Q: The target is an anti-sigma factor antagonist from Alphaproteobacteria, possibly just one domain of it: MGIQAVQHAVSERQGVTIVALQGDIDLECSIEARRLLLGAVEGSDRIVVDLSGVTLLDSSGVASLLEAFQAARRDGKPFVLAAVGDQAYRVLRLARLDSVFDMAGTVEAGIRQARQA

The starting binder is an antibody Fv: VH: QVQLQQSGAELVRAGSSVKMSCKASGYDYDYPIFNWVKQRPGQGLEWIGYIILESGLVSYNEKFKGKTTLTVDRSSSTAYMQLRSLTSEDAAVYFCAREAREERDGEDLYTVSWGQGTTLTVSS VL: DIQMTQTTSSLSASLGDRVTISCRASQDIRNRLNWYQQKPDGTVKLLIYYASKLQSGVPSRFSGSGSGTDYSLTISNLEHEDIATYFCQQTLFKRRTFGGGTKLEIK

Modelled complex:
């Protein structure tokens, strides 16, 4: 199984880097998703991950998000998951990570939350 | 070890532009960050900015925002810096420095490799 | 902007000596501090990262310490090859600020 590119967009608004992910975040693309997220954490002071376009999040995708969160936390950088869809939220809740991640209902709310931290 | 090869010395007329390169070869690292650093004769190191290979994210020293443009070619692991509207104040050695992380045994191993520097001379 | 201050711009020591070079950040940098060596020919290499971790291939007589805003590089048992200028750099914030440098001379 080869490494697949993750569909994404990266932008910055009000000093917050927004990483939007699209489609399935699973084993096939998790290596690239991990690299993208870790690079964004290193290159940003505040991070919002927009999950509104994510259709599937599995354990490898969760591991990528968690690793990026841990890197951000080590450096004291806000890291917020925004617009988490029903499937992704269920996966996070079953793993008991819904109380670990900072979450916001919308990207705009995530930006406000990342700026206040 | 990653080796960084920078483009050769430049002699450029005041008012014009120059573009220099920094090519990385060697190990495959997770998310390389290419920094650019200015050193005038007898002076210290001044950080210009960086670009991240994977995302294309840039960060600039405010002093250089109107002066510089950083780009990257992901397929060749080559970073570029363009300096515009050159003056005598831009005459310096310019380094690239590549930050990279490598995960090993559950730990992030961090490294920085430096290029040899590119000397820029500005003529009037 | 984060200021990185190396108050000693130059120091002179004898072979075999132990020297300590200081670096102070204007705010907490959470141990995100690198030490670099620039040889007289202009070449630069990483010595210490994350305040205290020794880069592979760097002699163990180099060590780094500190936390918060105050950091040091210590060189034990000085050798001729240690003639260089030493720079600190913070890497916590996007603006990767350098200290002013400390030039080491051997008498």
């Amino acid at each position: 199984m080869g490494i697949q590119a993750v569909q994404h967009a990266v932008s910055e608004r009000q000093g917050v880097t927004i990483v939007a992910l699209q489609g399935d975040i699973d084993l096939e693309c998790s290596i690239e998703a991990r690299r993208l997220l870790l690079g964004a954490v290193e290159g940003s002071d505040r991070i919002v991950v927009d999950l509104s376009g994510v259709t599937l999040l599995d354990s490898s995708g969760v591991a990528s998000l968690l690793e990026a969160f841990q890197a951000a936390r080590r450096d004291g950088k806000p890291f917020v998951l925004a617009a988490v869809g029903d499937q992704a939220y269920r996966v996070l809740r079953l793993a008991r990570l819904d109380s670990v991640f900072d979450m916001a209902g919308t990207v705009e709310a995530g930006i406000r939350q990342a700026r206040q931290a | 070890q990653v080796q960084l090869q920078q483009s050769g010395a430049e002699l450029v007329r005041a008012g014009s532009s120059v573009k220099m390169s920094c090519k990385a070869s060697g190990y495959d690292y997770d998310y390389p960050i290419f920094n650019w650093v200015k050193q005038r004769p007898g002076q210290g190191l001044e950080w210009i900015g960086y670009i991240i290979l994977e995302s294309g994210l840039v960060s600039y020293n405010e002093k250089f925002k109107g002066k510089t443009t950083l780009t990257v070619d992901r397929s060749s692991s080559t970073a570029y810096m363009q300096l515009r509207s050159l003056t005598s104040e831009d005459a310096a050695v310019y380094f690239c420095a590549r930050e990279a992380r490598e995960e090993r045994d559950g730990e992030d191993l961090y490294t920085v490799s430096w290029g040899q520097g590119t000397t820029l001379t500005v003529s009037s | 902007d984060i200021q990185m201050t190396q108050t000693t711009s130059s120091l002179s020591a004898s072979l075999g000596d132990r020297v300590t070079i200081s670096c102070r950040a204007s705010q907490d940098i959470r141990n995100r501090l690198n030490w670099y060596q620039q040889k007289p020919d202009g070449t630069v290499k990483l010595l210490i990262y994350y305040a205290s971790k020794l880069q592979s291939g760097v002699p163990s007589r180099f060590s780094g310490s500190g936390s918060g805003t105050d950091y040091s590089l210590t060189i034990s048992n000085l050798e001729h090859e240690d003639i260089a200028t030493y720079f600190c750099q913070q890497t916590l914030f996007k603006r990767r600020t350098f200290g002013g440098g400390t030039k080491l001379e051997i008498k």

Where do they meet?

A: The site covers the target's helical stretches around Glu32 to Gly43 and Glu67 to Asp75, plus neighboring strand and loop residues. Charged side chains surround a nonpolar patch at Leu38 and Gly39. Numbering runs sequentially along each chain. All structures and outcomes here are computed, and none has been tested experimentally.

Q: With the starting design as the baseline, what does heavy-chain Asp30Gln do?

A: It is predicted to be deleterious. Asp30, in CDR-H1, forms salt bridges with the target's Arg34 and Arg35, and the variant has no reliable placement. Glutamine is polar but uncharged, so the lost charge pairing is the likely cause.

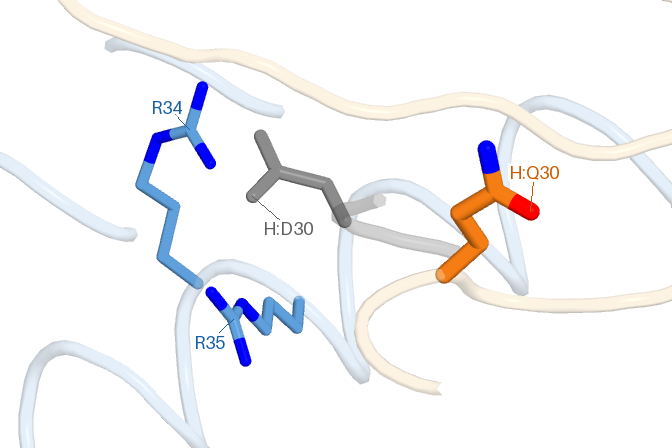
Heavy-chain Asp30Gln near the target's Arg34 and Arg35, with the old side chain gray, the new one orange and target residues blue. Only one of the repeated predictions is pictured each time, with dashes for its possible hydrogen bonds; a bond that most other predictions lack is treated as absent in the text.

Q: What about heavy-chain Asp28Leu + Asp30Asn with light-chain Lys94Asn?

A: The set is predicted to be strongly deleterious, and the binding mode becomes uncertain. Asp28 has no steady contact, but Asp30 again loses its charge. So does Lys94 in CDR-L3, which pairs with the target's Glu12 and lies against Gly43 and Asp45. No single swap can be blamed.

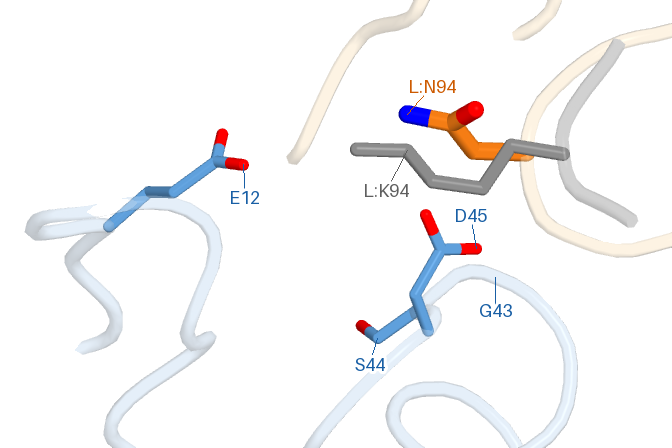
Light-chain Lys94Asn beside the target's Glu12, Gly43, Ser44 and Asp45.

Q: And light-chain Leu92Val + Lys94Asn + Arg96Pro?

A: This variant is also predicted to be strongly deleterious. In the baseline, these CDR-L3 residues touch the target's Asp75, Glu12 and Glu42, respectively. Two salt-bridging charges go at once, and proline may distort the loop, which could explain why no clear complex emerges.

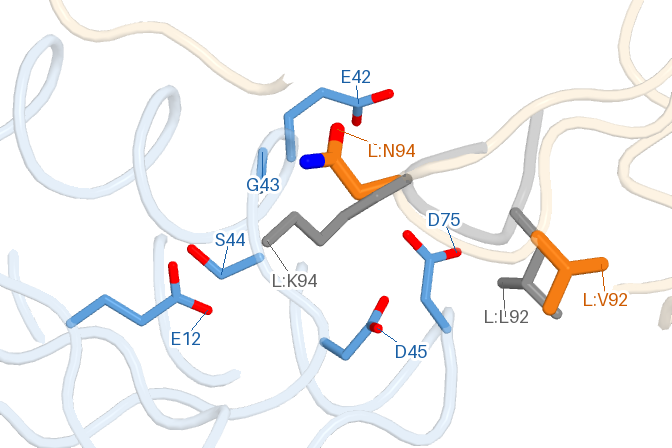
Light-chain Lys94Asn + Leu92Val, overlaid on the baseline pose near the target's Glu12, Glu42, Asp45 and Asp75.

Q: How does light-chain Leu92His fare alone?

A: It is predicted to be strongly deleterious. Leucine rests against the target's Asp75, whereas histidine leaves the docking unresolved. A flat, polar ring may fit this spot poorly.

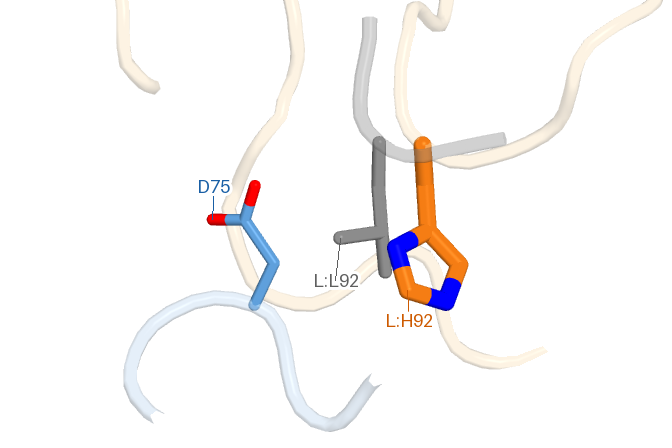
Light-chain Leu92His beside the target's Asp75.

Q: What happens with heavy-chain Ile33Lys and light-chain Leu92Glu + Arg96Lys?

A: Together they are predicted to be strongly deleterious, with no dependable pose. Ile33 in CDR-H1 and Arg96 both contact the target's Glu42, and Leu92 contacts its Asp75. Two nonpolar contacts become charged, which may be costly, but the effects cannot be separated.

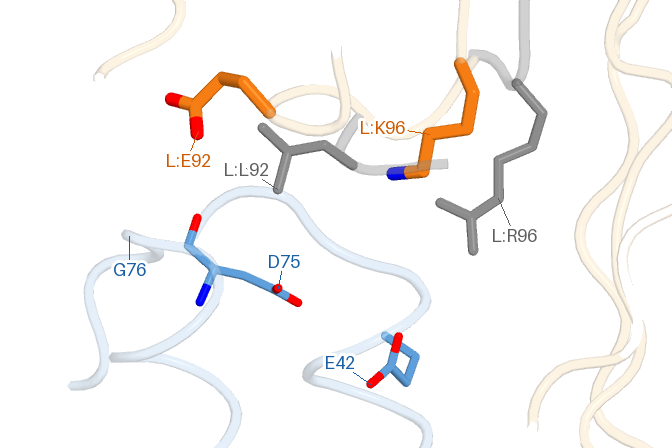
Light-chain Leu92Glu + Arg96Lys near the target's Glu42, Asp75 and Gly76.

Q: And light-chain Leu92Asp?

A: A strongly deleterious effect is predicted. The leucine contact with the target's Asp75 gives way to an uncertain arrangement. Since histidine also fares badly, the common cause may be losing leucine's shape and nonpolar surface, with repulsion an extra burden here.

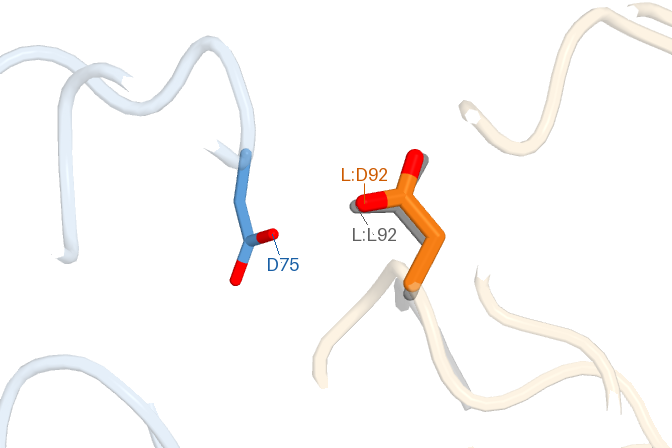
Light-chain Leu92Asp, overlaid on the baseline pose beside the target's Asp75.

Q: What about light-chain Leu92Tyr + Lys94Gln + Arg96Pro?

A: The combination is predicted to be strongly deleterious, and the antibody finds no convincing position. A bulky ring replaces the leucine by the target's Asp75, while the charges facing Glu12 and Glu42 disappear. Any of these could contribute.

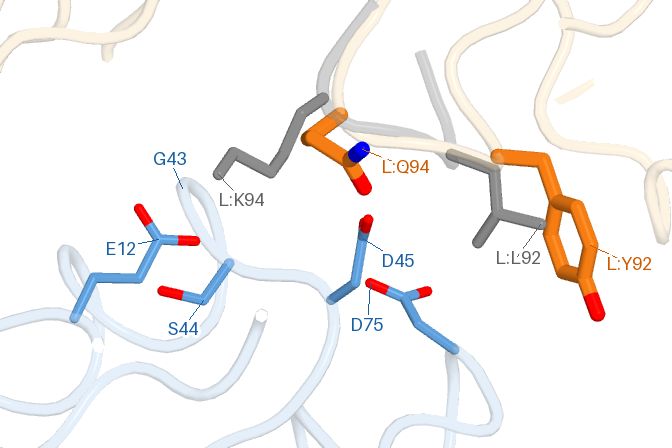
Light-chain Leu92Tyr + Lys94Gln, overlaid on the baseline pose near the target's Glu12, Asp45 and Asp75.

Q: What does light-chain Arg30Asp do in CDR-L1?

A: It is predicted to be strongly deleterious. Arg30 lies against the target's Asp75, so reversing its charge probably sets acid against acid. The variant's own contacts are too uncertain to read.

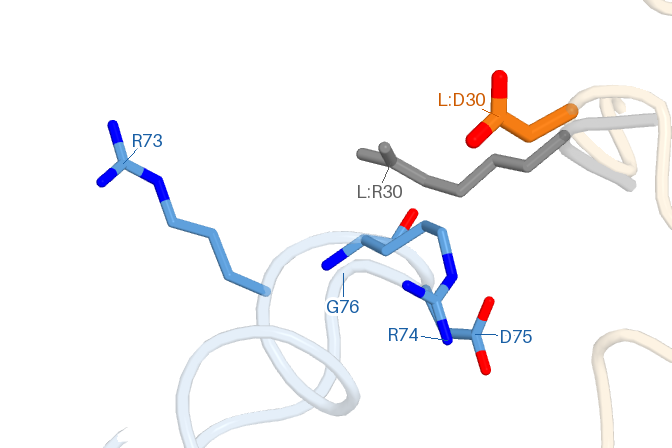
Light-chain Arg30Asp, overlaid on the baseline pose near the target's Arg73, Arg74, Asp75 and Gly76.

Q: And heavy-chain Ser55Asp in CDR-H2?

A: The swap is predicted to be strongly deleterious. Serine only grazes the target's Val10 and Leu36, yet aspartate leaves no trustworthy pose. A larger, charged group may be hard to accommodate against these nonpolar residues.

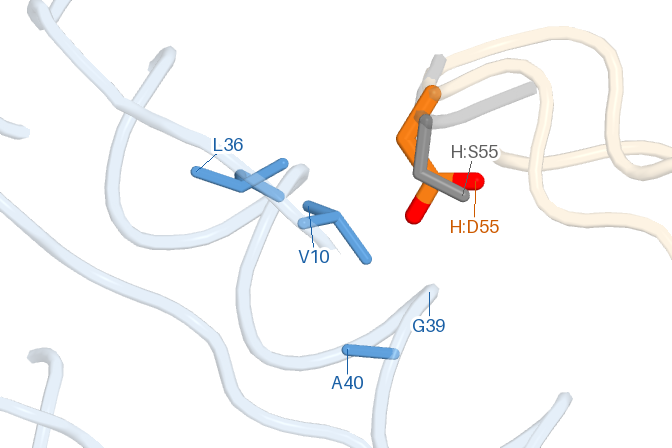
Heavy-chain Ser55Asp near the target's Val10, Leu36, Gly39 and Ala40.

Q: How does light-chain Arg32Lys compare?

A: It is predicted to be neutral, so the baseline stays. Lysine keeps both of this CDR-L1 arginine's salt bridges, to the target's Glu42 and Asp75, and also leans on Asp75. Elsewhere, heavy-chain Leu57 loses touch with the target's Val10. Either positive side chain seems to serve at position 32.

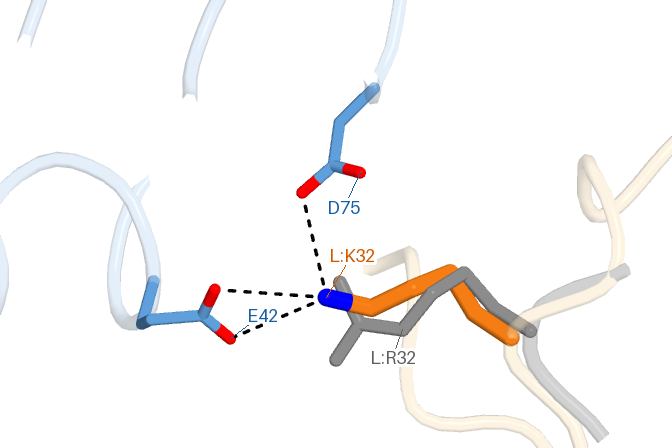
Light-chain Arg32Lys with the target's Glu42 and Asp75.

Q: What about light-chain Arg96Asn?

A: On its own, it is predicted to be strongly deleterious. Arginine forms a salt bridge with the target's Glu42, while the shorter, uncharged asparagine yields no settled complex. Reach and charge both plausibly matter.

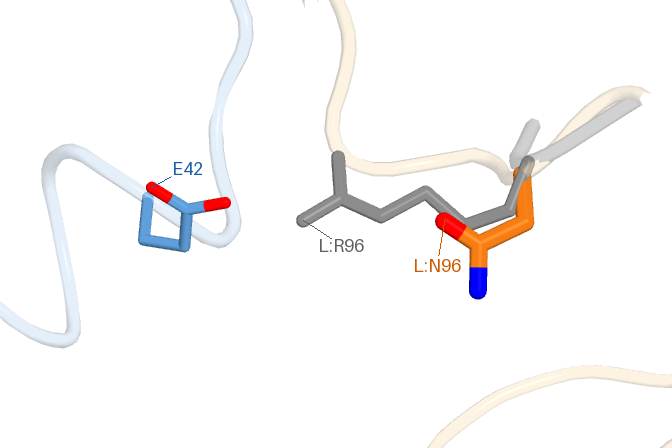
Light-chain Arg96Asn, overlaid on the baseline pose beside the target's Glu42.

Q: And heavy-chain Glu99Leu in CDR-H3?

A: It is predicted to be beneficial and becomes the baseline. Glu99 sits close to the target's Glu42, a like charge, whereas leucine packs against that residue. Relief of repulsion probably explains the gain.

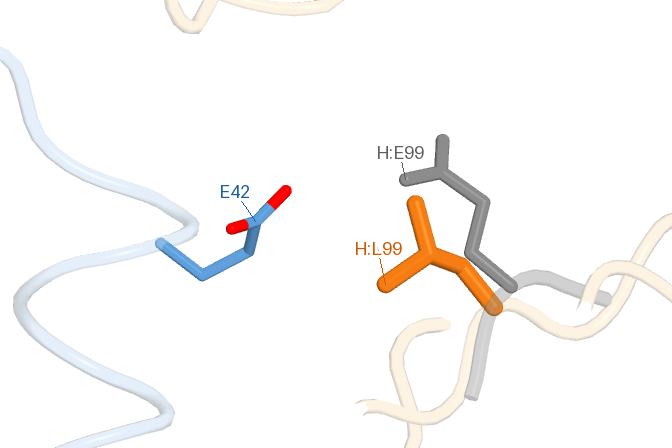
Heavy-chain Glu99Leu beside the target's Glu42.

Q: What does heavy-chain Pro32Val do on that background?

A: This swap is predicted to be strongly beneficial and is carried forward. Neither residue at this CDR-H1 position makes a steady target contact. Heavy-chain Tyr31 gains a hydrogen bond to the target's Glu42 and leaves Arg35. Heavy-chain Glu54 is no longer close to the target's like-charged Glu32, and heavy-chain Leu99 stops touching Glu42. Removing proline may let the loop settle differently, though the contacts do not clearly explain so large a gain.

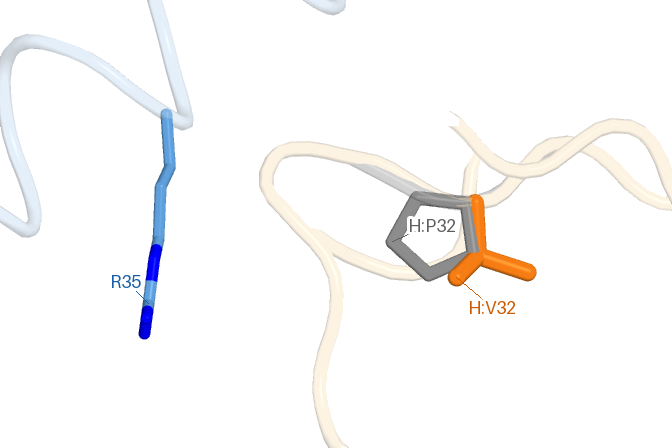
Heavy-chain Pro32Val near the target's Arg35.

Q: What about heavy-chain Tyr31Phe?

A: The prediction is neutral, and the baseline keeps tyrosine. Phenylalanine loses the hydrogen bond but still covers the target's Leu38, Gly39 and Glu42, suggesting that the ring matters more than the hydroxyl. Heavy-chain Arg101 and Asp108 gain salt bridges to the target's Glu67 and Arg74, respectively, though Arg101 also nears the target's Arg34.

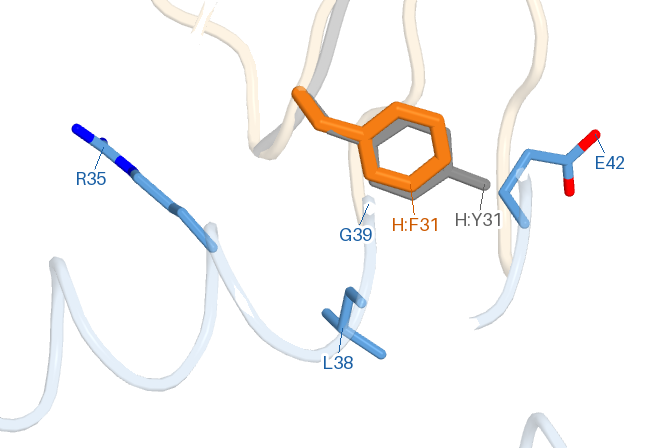
Heavy-chain Tyr31Phe against the target's Arg35, Leu38, Gly39 and Glu42.

Q: And heavy-chain Tyr31Phe + Tyr50Thr + Glu103Tyr?

A: The trio is predicted to be beneficial and becomes the baseline. Phe31 keeps the ring contacts. In CDR-H2, Tyr50 touches the target's Gly43 and hydrogen-bonds to its backbone, while threonine makes no lasting contact. In CDR-H3, Glu103 sits near the target's like-charged Glu67, while tyrosine packs against Leu38.

The target's Glu42 also gains a salt bridge from heavy-chain Arg101 and a hydrogen bond to its backbone from light-chain Arg96. Light-chain Arg30 and Arg32 lose some packing around the target's Gly76 and Asp75. Trading repulsion for nonpolar contact at position 103 is a plausible benefit, but no variant isolates it.

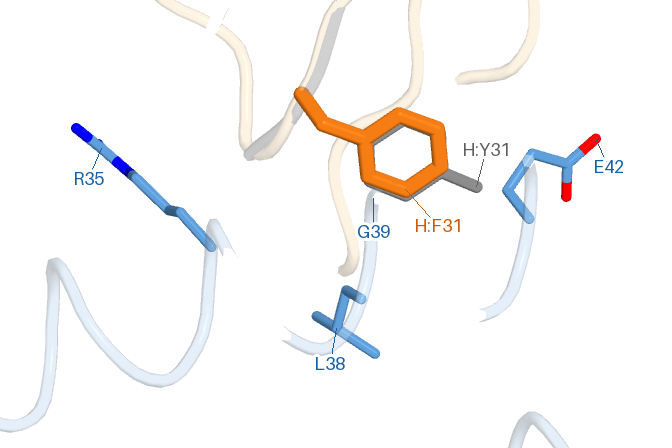
Heavy-chain Tyr31Phe in the combined variant, near the target's Arg35, Leu38, Gly39 and Glu42.

Q: Which design is best overall?

A: It carries heavy-chain Tyr31Phe + Pro32Val + Tyr50Thr + Glu99Leu + Glu103Tyr. It is predicted to be much better than the start, with a confidently modelled interface: VH: QVQLQQSGAELVRAGSSVKMSCKASGYDYDFVIFNWVKQRPGQGLEWIGTIILESGLVSYNEKFKGKTTLTVDRSSSTAYMQLRSLTSEDAAVYFCARLAREYRDGEDLYTVSWGQGTTLTVSS VL: DIQMTQTTSSLSASLGDRVTISCRASQDIRNRLNWYQQKPDGTVKLLIYYASKLQSGVPSRFSGSGSGTDYSLTISNLEHEDIATYFCQQTLFKRRTFGGGTKLEIK

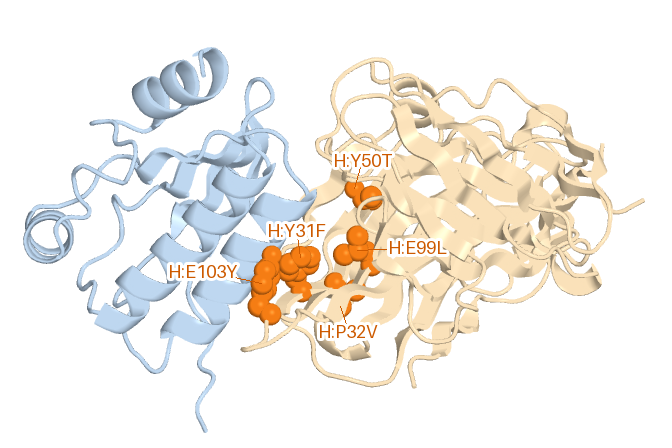
The final complex, with the target pale blue, the binder pale orange and side chains that differ from the start as orange spheres.

Q: What does this target want from a binder?

A: The predictions favor positive side chains facing its acidic residues. Light-chain Arg96, heavy-chain Arg101 and arginine or lysine at light-chain 32 meet the target's Glu42. Light-chain positions 30 and 32 meet its Asp75, and light-chain Lys94 pairs with its Glu12. Heavy-chain Asp30 supplies the opposite charge for the target's Arg34.

They also favor an aromatic ring at heavy-chain 31 over the target's Leu38 and Gly39, possibly joined by Tyr103, along with valine over proline at heavy-chain 32 and leucine at light-chain 92. They disfavor removing the charge at heavy-chain 30 or light-chain 96, and placing acids at heavy-chain 55 or 99 or at light-chain 30 or 92.